A lone arginine projects from a helix of the target, a gamma-glutamylcyclotransferase AIG2-like domain-containing protein from Methylophilus, in a site otherwise rich in tyrosines and acidic residues. The binder is a nanobody, numbered sequentially along its chain. Nothing here was measured: every structure and every effect on binding is a computed prediction.

Target sequence: MSDLLFVYGTLRKGNHNAMARYLAENAEFITEGWFQGRMFHITYYPGVITSESDSDRVYGEIYRLHDPVTMLNVLDDYEECAQQHIQPAEYKRSYVSINAINGKRYDTVWIYLYQWSVEDKAQIKSGDFMQQRPLN

Starting nanobody: EVQLLESGGGLVQPGGSLRLSCAASGRTISGYIMAWFRQAPGKERELVSEIFRGGVTNYADSVKGRFTISRDNSKNTLYLQMNSLKPEDTAVYYCNALDASRRGEYDYWGQGTLVTVSS

Predicted starting complex, target first:
Amino acid sequence: MSDLLFVYGTLRKGNHNAMARYLAENAEFITEGWFQGRMFHITYYPGVITSESDSDRVYGEIYRLHDPVTMLNVLDDYEECAQQHIQPAEYKRSYVSINAINGKRYDTVWIYLYQWSVEDKAQIKSGDFMQQRPLN
Amino acid sequence: EVQLLESGGGLVQPGGSLRLSCAASGRTISGYIMAWFRQAPGKERELVSEIFRGGVTNYADSVKGRFTISRDNSKNTLYLQMNSLKPEDTAVYYCNALDASRRGEYDYWGQGTLVTVSS
Repeated sequence: MSDLLFVYGTLRKGNHNAMARYLAENAEFITEGWFQGRMFHITYYPGVITSESDSDRVYGEIYRLHDPVTMLNVLDDYEECAQQHIQPAEYKRSYVSINAINGKRYDTVWIYLYQWSVEDKAQIKSGDFMQQRPLN
Repeated sequence: EVQLLESGGGLVQPGGSLRLSCAASGRTISGYIMAWFRQAPGKERELVSEIFRGGVTNYADSVKGRFTISRDNSKNTLYLQMNSLKPEDTAVYYCNALDASRRGEYDYWGQGTLVTVSS
């Protein structure tokens, strides 16, 4: 099991919610990076999907989890995609490859990918949630 | 909607023990991330310990090995067992119930119970 997690939204540095605090206190920030994907406003929170277009980027941060089994159980519950939640869940925990800003590639990194339709969602074209204002 | 009432604070000598209780009413605590925070005079409120809905616990480094958080869903009560108390643990201790998910968070606070560790 990978101990690396990529976060792109409300868990990134600069957010002041309980789960962002939990992550900051129990994980080591590694680097900023991006993966080949597209980001959308779901409501006031973002969702991302993979993309086959080389120009589509989702920016975020890689953390090394000090206790990945325990922490991912907590995060799955927070993301409402644990076994006790209704399926198919809005998000699914998956692996992706991340390109770090220093040029290093991380091939097996956990991410929460959006599973529901995005046809009626506004795309965050920058791929960077921290530089976007929420849409209505 | 959930109301939280802390008890069990008091004056204790260094090295002593106290057990704090947080009785909840209105809603069951099983659906919340339950936590203890503390605030010493002139300092910001800080997390002491939390227990997630699935039972995973987390502790501030300053209390690890000395404090134990637990909850009894049947009594709708959160506990904090505090052992090997130090003067630095002197603070008002607050119970917190957090309803948090990707969709947002909202929390409820008790009024606090004072713990004084005095040599």

At the start, the nanobody's CDR2 meets the target's helices, including that arginine, Arg21, while CDR3 reaches toward the target's Tyr44, Tyr45, Glu79 and Glu80. Each variant is made from the best design so far and compared with it.

## Variant 1: R53L

R53L, in CDR2, lowers the predicted affinity. The nanobody's Arg53 forms a salt bridge with the target's Asp77, and with leucine the model cannot place the binder reliably. A hydrocarbon side chain offers nothing to a carboxylate, which probably explains the loss.

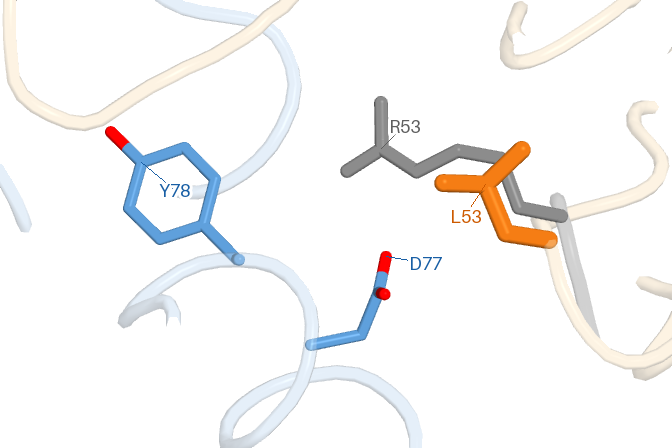
R53L near the target's Asp77 and Tyr78, with the variant laid onto the earlier pose, the old side chain gray, the new one orange and target residues blue. Throughout, dashed lines are the polar contacts of just the one model drawn; the discussion ignores those that don't recur across predictions.

## Variant 2: A100L

With A100L, in CDR3, the nanobody is far less likely to bind, by the model. Ala100 only grazes the target's Tyr78, and the leucine variant has no dependable pose. There may be too little room here for a larger, branched side chain.

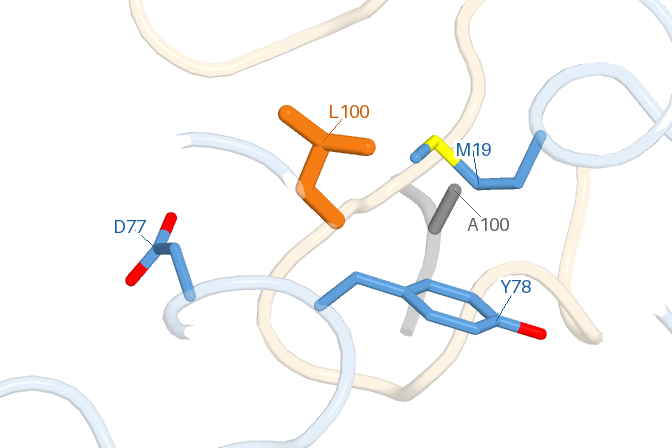
A100L with the target's Met19, Asp77 and Tyr78.

## Variant 3: S101N

The predicted effect of S101N, also in CDR3, is positive. Like serine, asparagine lies against the target's Glu80 and hydrogen-bonds to it, but its backbone now also bonds to the target's Tyr78. The nanobody's Arg102 loses a hydrogen bond to the backbone of the target's Pro46, so the gain may reflect a reseating of the loop. S101N is carried forward.

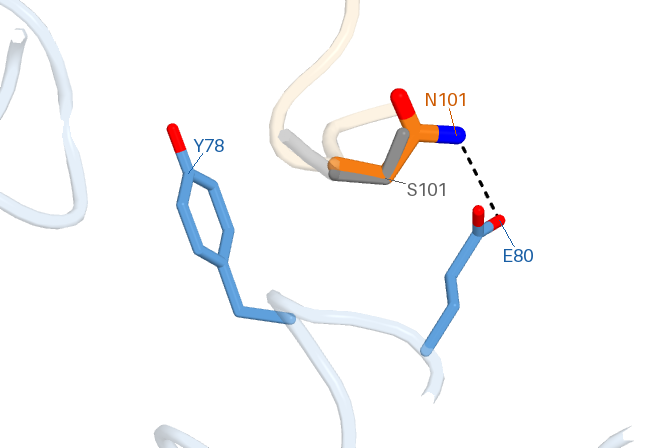
S101N with the target's Tyr78 and Glu80.

## Variant 4: N58Q

N58Q, in CDR2, is expected to hurt. Asn58 rests against the target's Tyr22 and hydrogen-bonds to its Asn26. Glutamine, one methylene longer, keeps both contacts and adds a hydrogen bond to the target's Glu25. The contacts do not explain the decline, a reminder that an extra hydrogen bond need not improve a design.

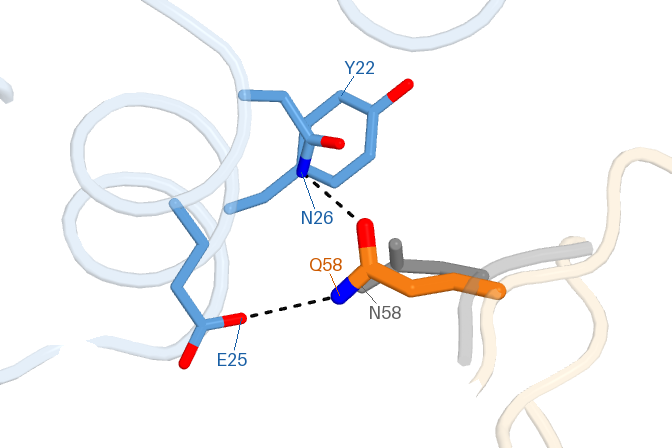
N58Q with the target's Tyr22, Glu25 and Asn26.

## Variant 5: F52L

Predicted affinity decreases sharply with F52L, in CDR2. The ring of Phe52 sits against the target's Met19, Tyr22 and Val74, a largely hydrophobic patch. With leucine, the position of the binder becomes uncertain. Hydrophobicity alone seems insufficient, and the patch probably needs the broad, flat ring.

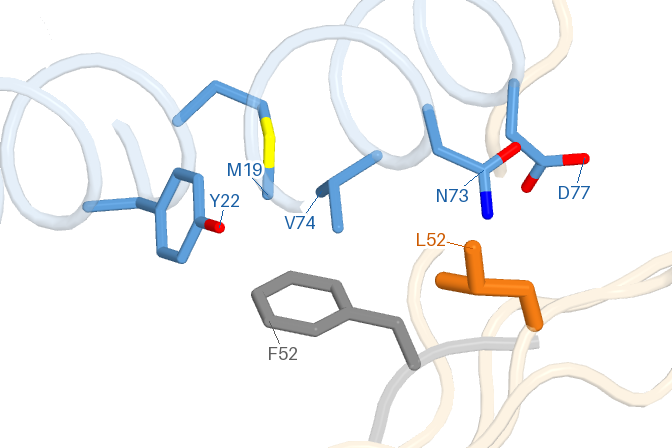
F52L with the target's Met19, Tyr22, Asn73, Val74 and Asp77.

## Variant 6: L98E

L98E, in CDR3, raises the predicted affinity. Leu98 merely brushes the target's Ala18. Glutamate lies against the target's Asn17 and Ala18, hydrogen-bonds to the Ala18 backbone and forms a salt bridge with Arg21, which the nanobody's Glu50 already engages. A second acid plausibly suits this arginine, whose guanidinium group can serve several partners.

The nanobody's Ile33 and Glu50 also gain contact with Ala18, and its Phe37 with Arg21. In exchange, its Glu105 lets go of Asn17 and Ala18, and its Asn101 loses the hydrogen bond to Glu80. L98E joins S101N in the best design so far.

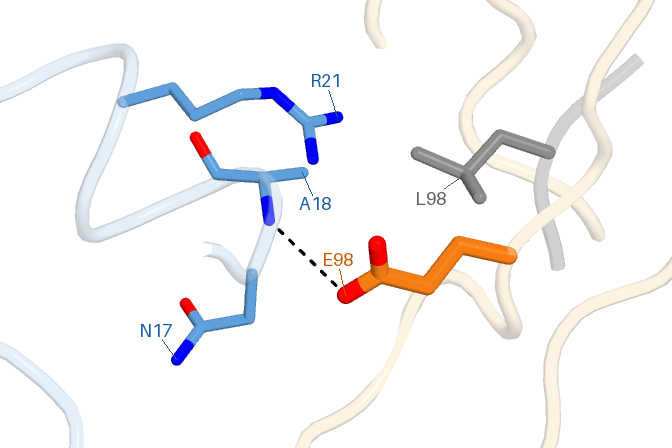
L98E with the target's Asn17, Ala18 and Arg21.

## Variant 7: F52L

Tried on the design that now carries Glu98, F52L has a strongly negative predicted effect. Here Phe52 touches the target's Ala18, Met19, Tyr22 and Val74, whereas leucine reaches only Met19 and Tyr22. The nanobody's Val56 also loses the target's Thr70, although its Arg53 picks up the target's Cys81. The smaller side chain apparently cannot span the patch between the helices.

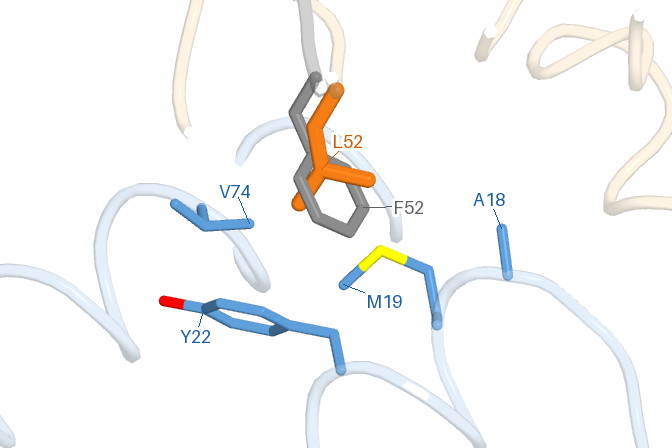
F52L with the target's Ala18, Met19, Tyr22 and Val74.

## Variant 8: G54N

G54N, in CDR2, leaves the predicted affinity about the same. Gly54 has no stable contact with the target, and asparagine only skims the target's Asn73 and Val74, presumably too lightly to matter. The best design so far keeps glycine.

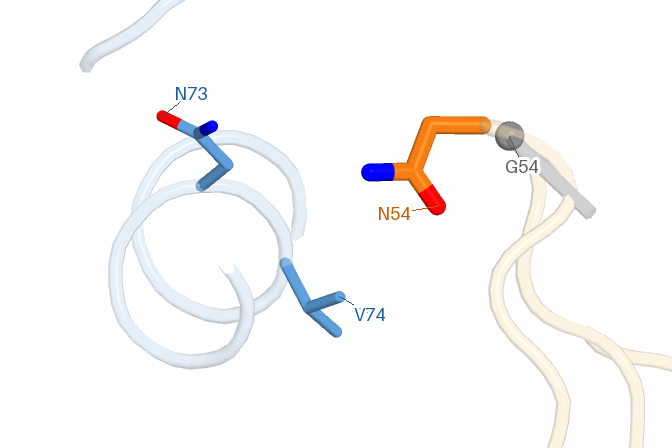
G54N with the target's Asn73 and Val74.

## Variant 9: V56L

V56L, in CDR2, is expected to hurt considerably. Val56 nestles against the target's Tyr22, Thr70 and Val74, while leucine retains only Tyr22. Other contacts shift too: the nanobody's Phe37 leaves Arg21, and its Glu50 comes close to the like-charged Glu25 of the target. Compact valine seems to fit a space that the longer leucine cannot occupy without displacing the binder.

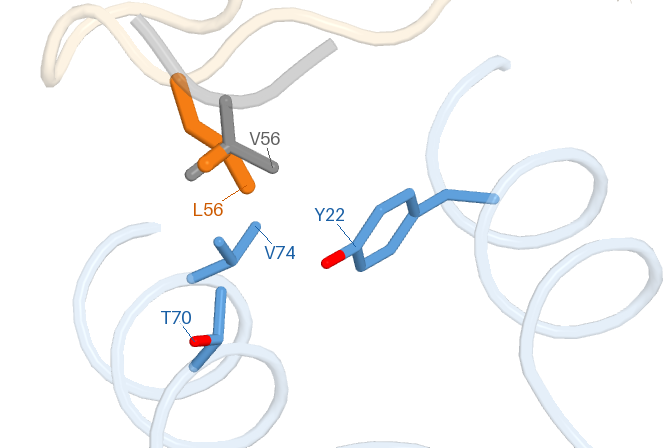
V56L with the target's Tyr22, Thr70 and Val74.

## Variant 10: G54N and D99P

Combining G54N in CDR2 with D99P in CDR3 makes the nanobody more likely to bind, by the model. Neither original residue holds a lasting target contact. Asn54 again skims the target's Asn73 and Val74, and Pro99 lightly touches its Tyr78. Elsewhere, the nanobody's Phe52 loses the target's Ala18, and its Arg103 no longer lies against Tyr45.

These contacts hardly explain the gain. Since G54N alone made little difference, D99P is the likelier source, on its own or in partnership. Proline may stiffen CDR3, and it removes a negative charge near an acidic surface. Both mutations are kept.

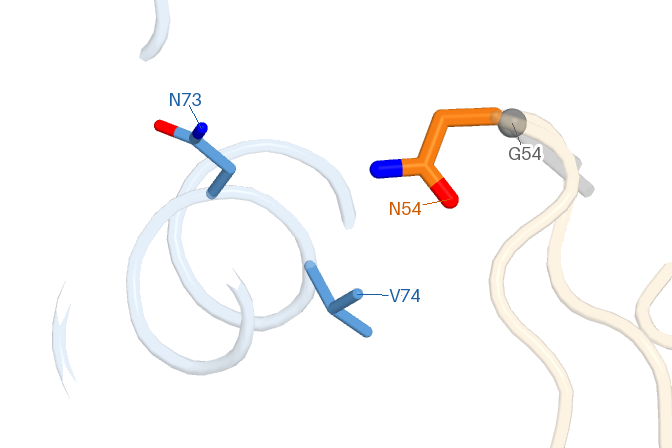
G54N, one of this variant's mutations, with the target's Asn73 and Val74.

## Variant 11: N58T and E98L

Predicted affinity is lower with N58T in CDR2 and E98L in CDR3. Thr58 keeps the target's Tyr22 but gives up asparagine's contact with Glu25 and hydrogen bond to Asn26. Leu98 still touches the target's Ala18, but loses Asn17, the bond to the Ala18 backbone and the salt bridge with Arg21. Undoing L98E probably contributes, though this variant cannot apportion the loss between its mutations.

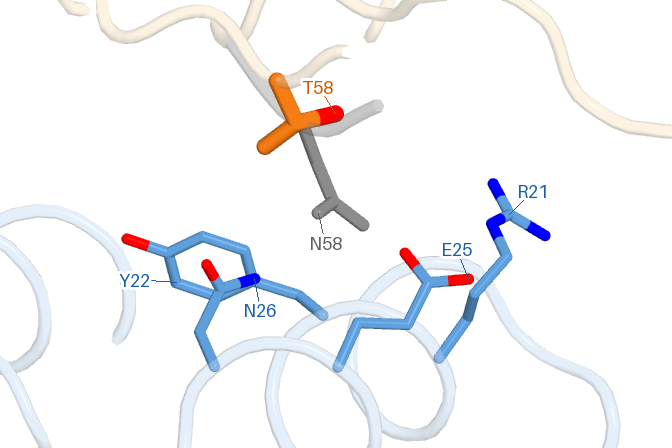
N58T, one of this variant's mutations, with the target's Arg21, Tyr22, Glu25 and Asn26.

## Variant 12: E50V

E50V, in CDR2, brings a large drop in predicted affinity. Glu50 forms a salt bridge with the target's Arg21, whereas valine makes no persistent contact. The nanobody's Ile33 also shifts from the target's Ala18 to Tyr78, and its Val56 loses Tyr22. Glu98 evidently cannot compensate, suggesting that Arg21 is best served by both acids.

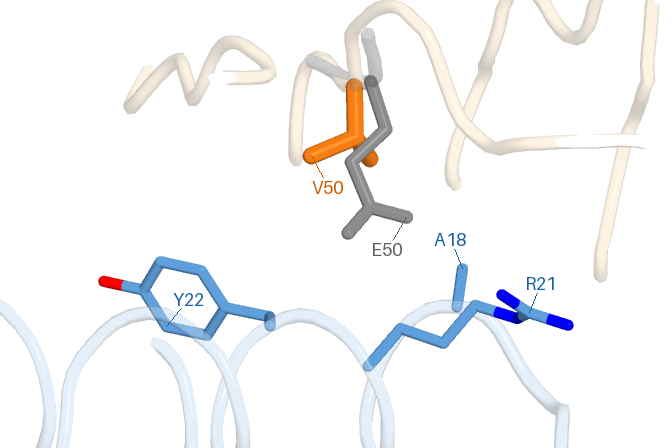
E50V with the target's Ala18, Arg21 and Tyr22.

## Variant 13: N101I

The predicted effect of N101I, in CDR3, is neutral. Isoleucine leans on the target's Glu80, just as asparagine now does. The nanobody's Arg103 loses its salt bridge with Glu80, while the backbones of its Arg102 and Gly104 gain hydrogen bonds to the target's Tyr78 and Tyr44, respectively. These changes may cancel, and a polar side chain seems dispensable here. Asn101 stays.

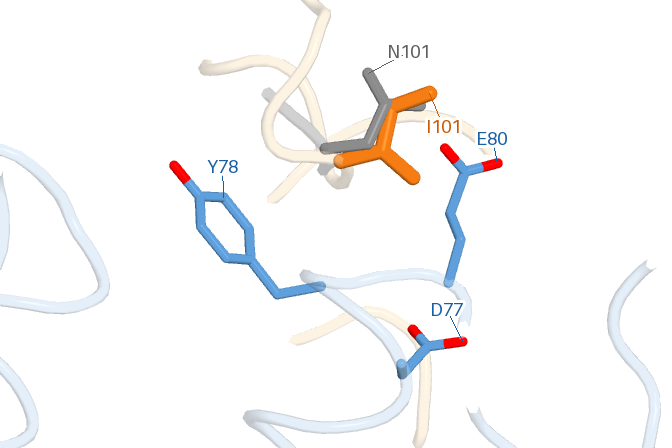
N101I with the target's Asp77, Tyr78 and Glu80.

## Variant 14: G31T

With G31T, in CDR1, predicted affinity is essentially unchanged. Neither glycine nor threonine engages the target, so the position probably lies outside the interface. The mutation is not retained.

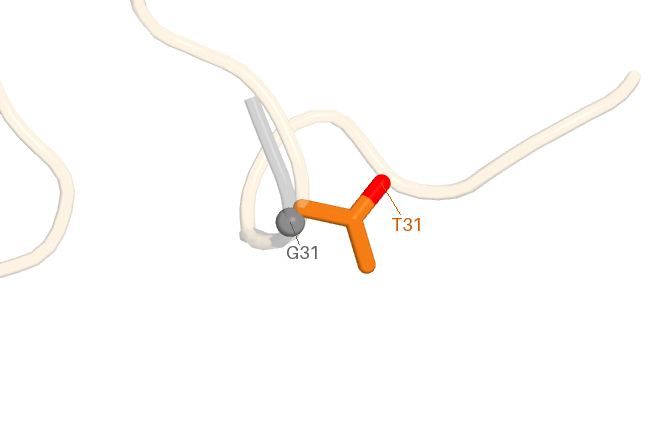
G31T, with no target residue close enough to be drawn.

## Variant 15: N54D

N54D, in CDR2, makes binding less likely, by the model. Asn54 skims the target's Asn73 and Val74, and aspartate only Val74. So faint a contact explains little. Charge may matter more, since the new carboxylate faces the target helix that carries Asp77, and uncharged glycine and asparagine are both tolerated.

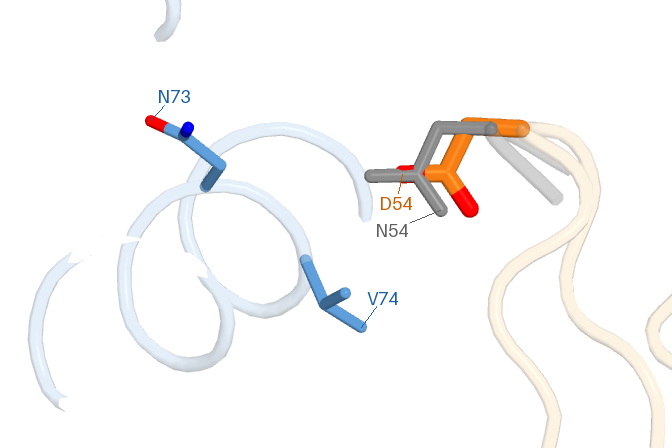
N54D with the target's Asn73 and Val74.

## Variant 16: Y32F and N101I

Together, Y32F in CDR1 and N101I in CDR3 give a much lower predicted affinity. Neither tyrosine nor phenylalanine at position 32 contacts the target steadily. Ile101 now only brushes the target's Asp77, Tyr78 and Glu80, and the nanobody's Arg103 again loses its salt bridge with Glu80. Because N101I alone was neutral, suspicion falls on Y32F or the pairing. The tyrosine hydroxyl might support the nanobody's loops, but the contacts do not establish this.

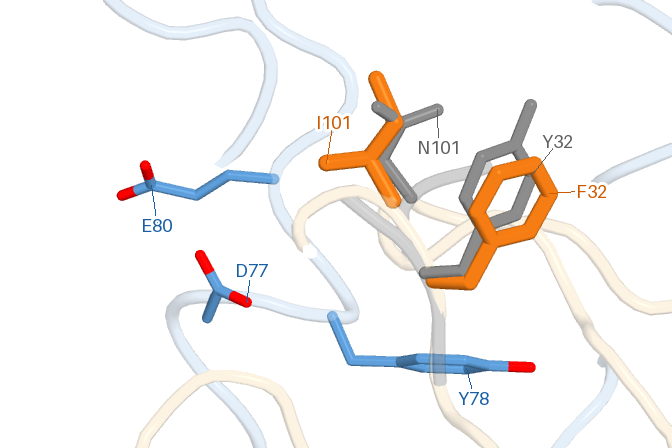
N101I and Y32F with the target's Asp77, Tyr78 and Glu80.

## What the target wants

The best design overall is variant 10, carrying G54N, L98E, D99P and S101N. It is predicted to be far more likely to bind than the starting nanobody, and its interface is modelled with confidence.

Final nanobody: EVQLLESGGGLVQPGGSLRLSCAASGRTISGYIMAWFRQAPGKERELVSEIFRNGVTNYADSVKGRFTISRDNSKNTLYLQMNSLKPEDTAVYYCNAEPANRRGEYDYWGQGTLVTVSS

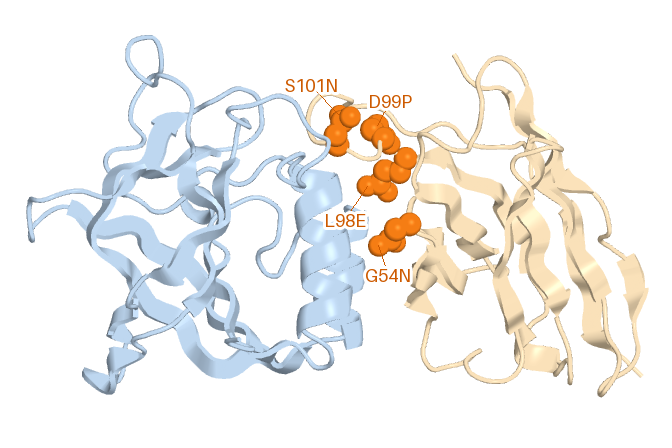
The whole final complex, with the target pale blue, the binder pale orange and side chains that differ from the start as orange spheres.

The predictions favor acids at nanobody positions 50 and 98 around the target's Arg21, and arginine at 53 opposite its Asp77. Between the target's helices, they favor an aromatic ring at 52 and compact valine at 56, together covering Met19, Tyr22, Thr70 and Val74. Asparagine suits position 58, beside the target's Tyr22 and Asn26.

In CDR3, they favor small alanine at 100, asparagine or isoleucine at 101, and proline at 99, tested only alongside Asn54. The nanobody's Arg102 and Arg103 form salt bridges with the target's Glu79 and Glu80, though neither was mutated.

The predictions argue against leucine at nanobody positions 52, 53, 56 or 100, glutamine at 58, aspartate at 54 and removal of the acid at 50. Tyr32 is safest left alone. Above all, this surface appears to reward matched charges and hydrophobic side chains of closely fitting shape.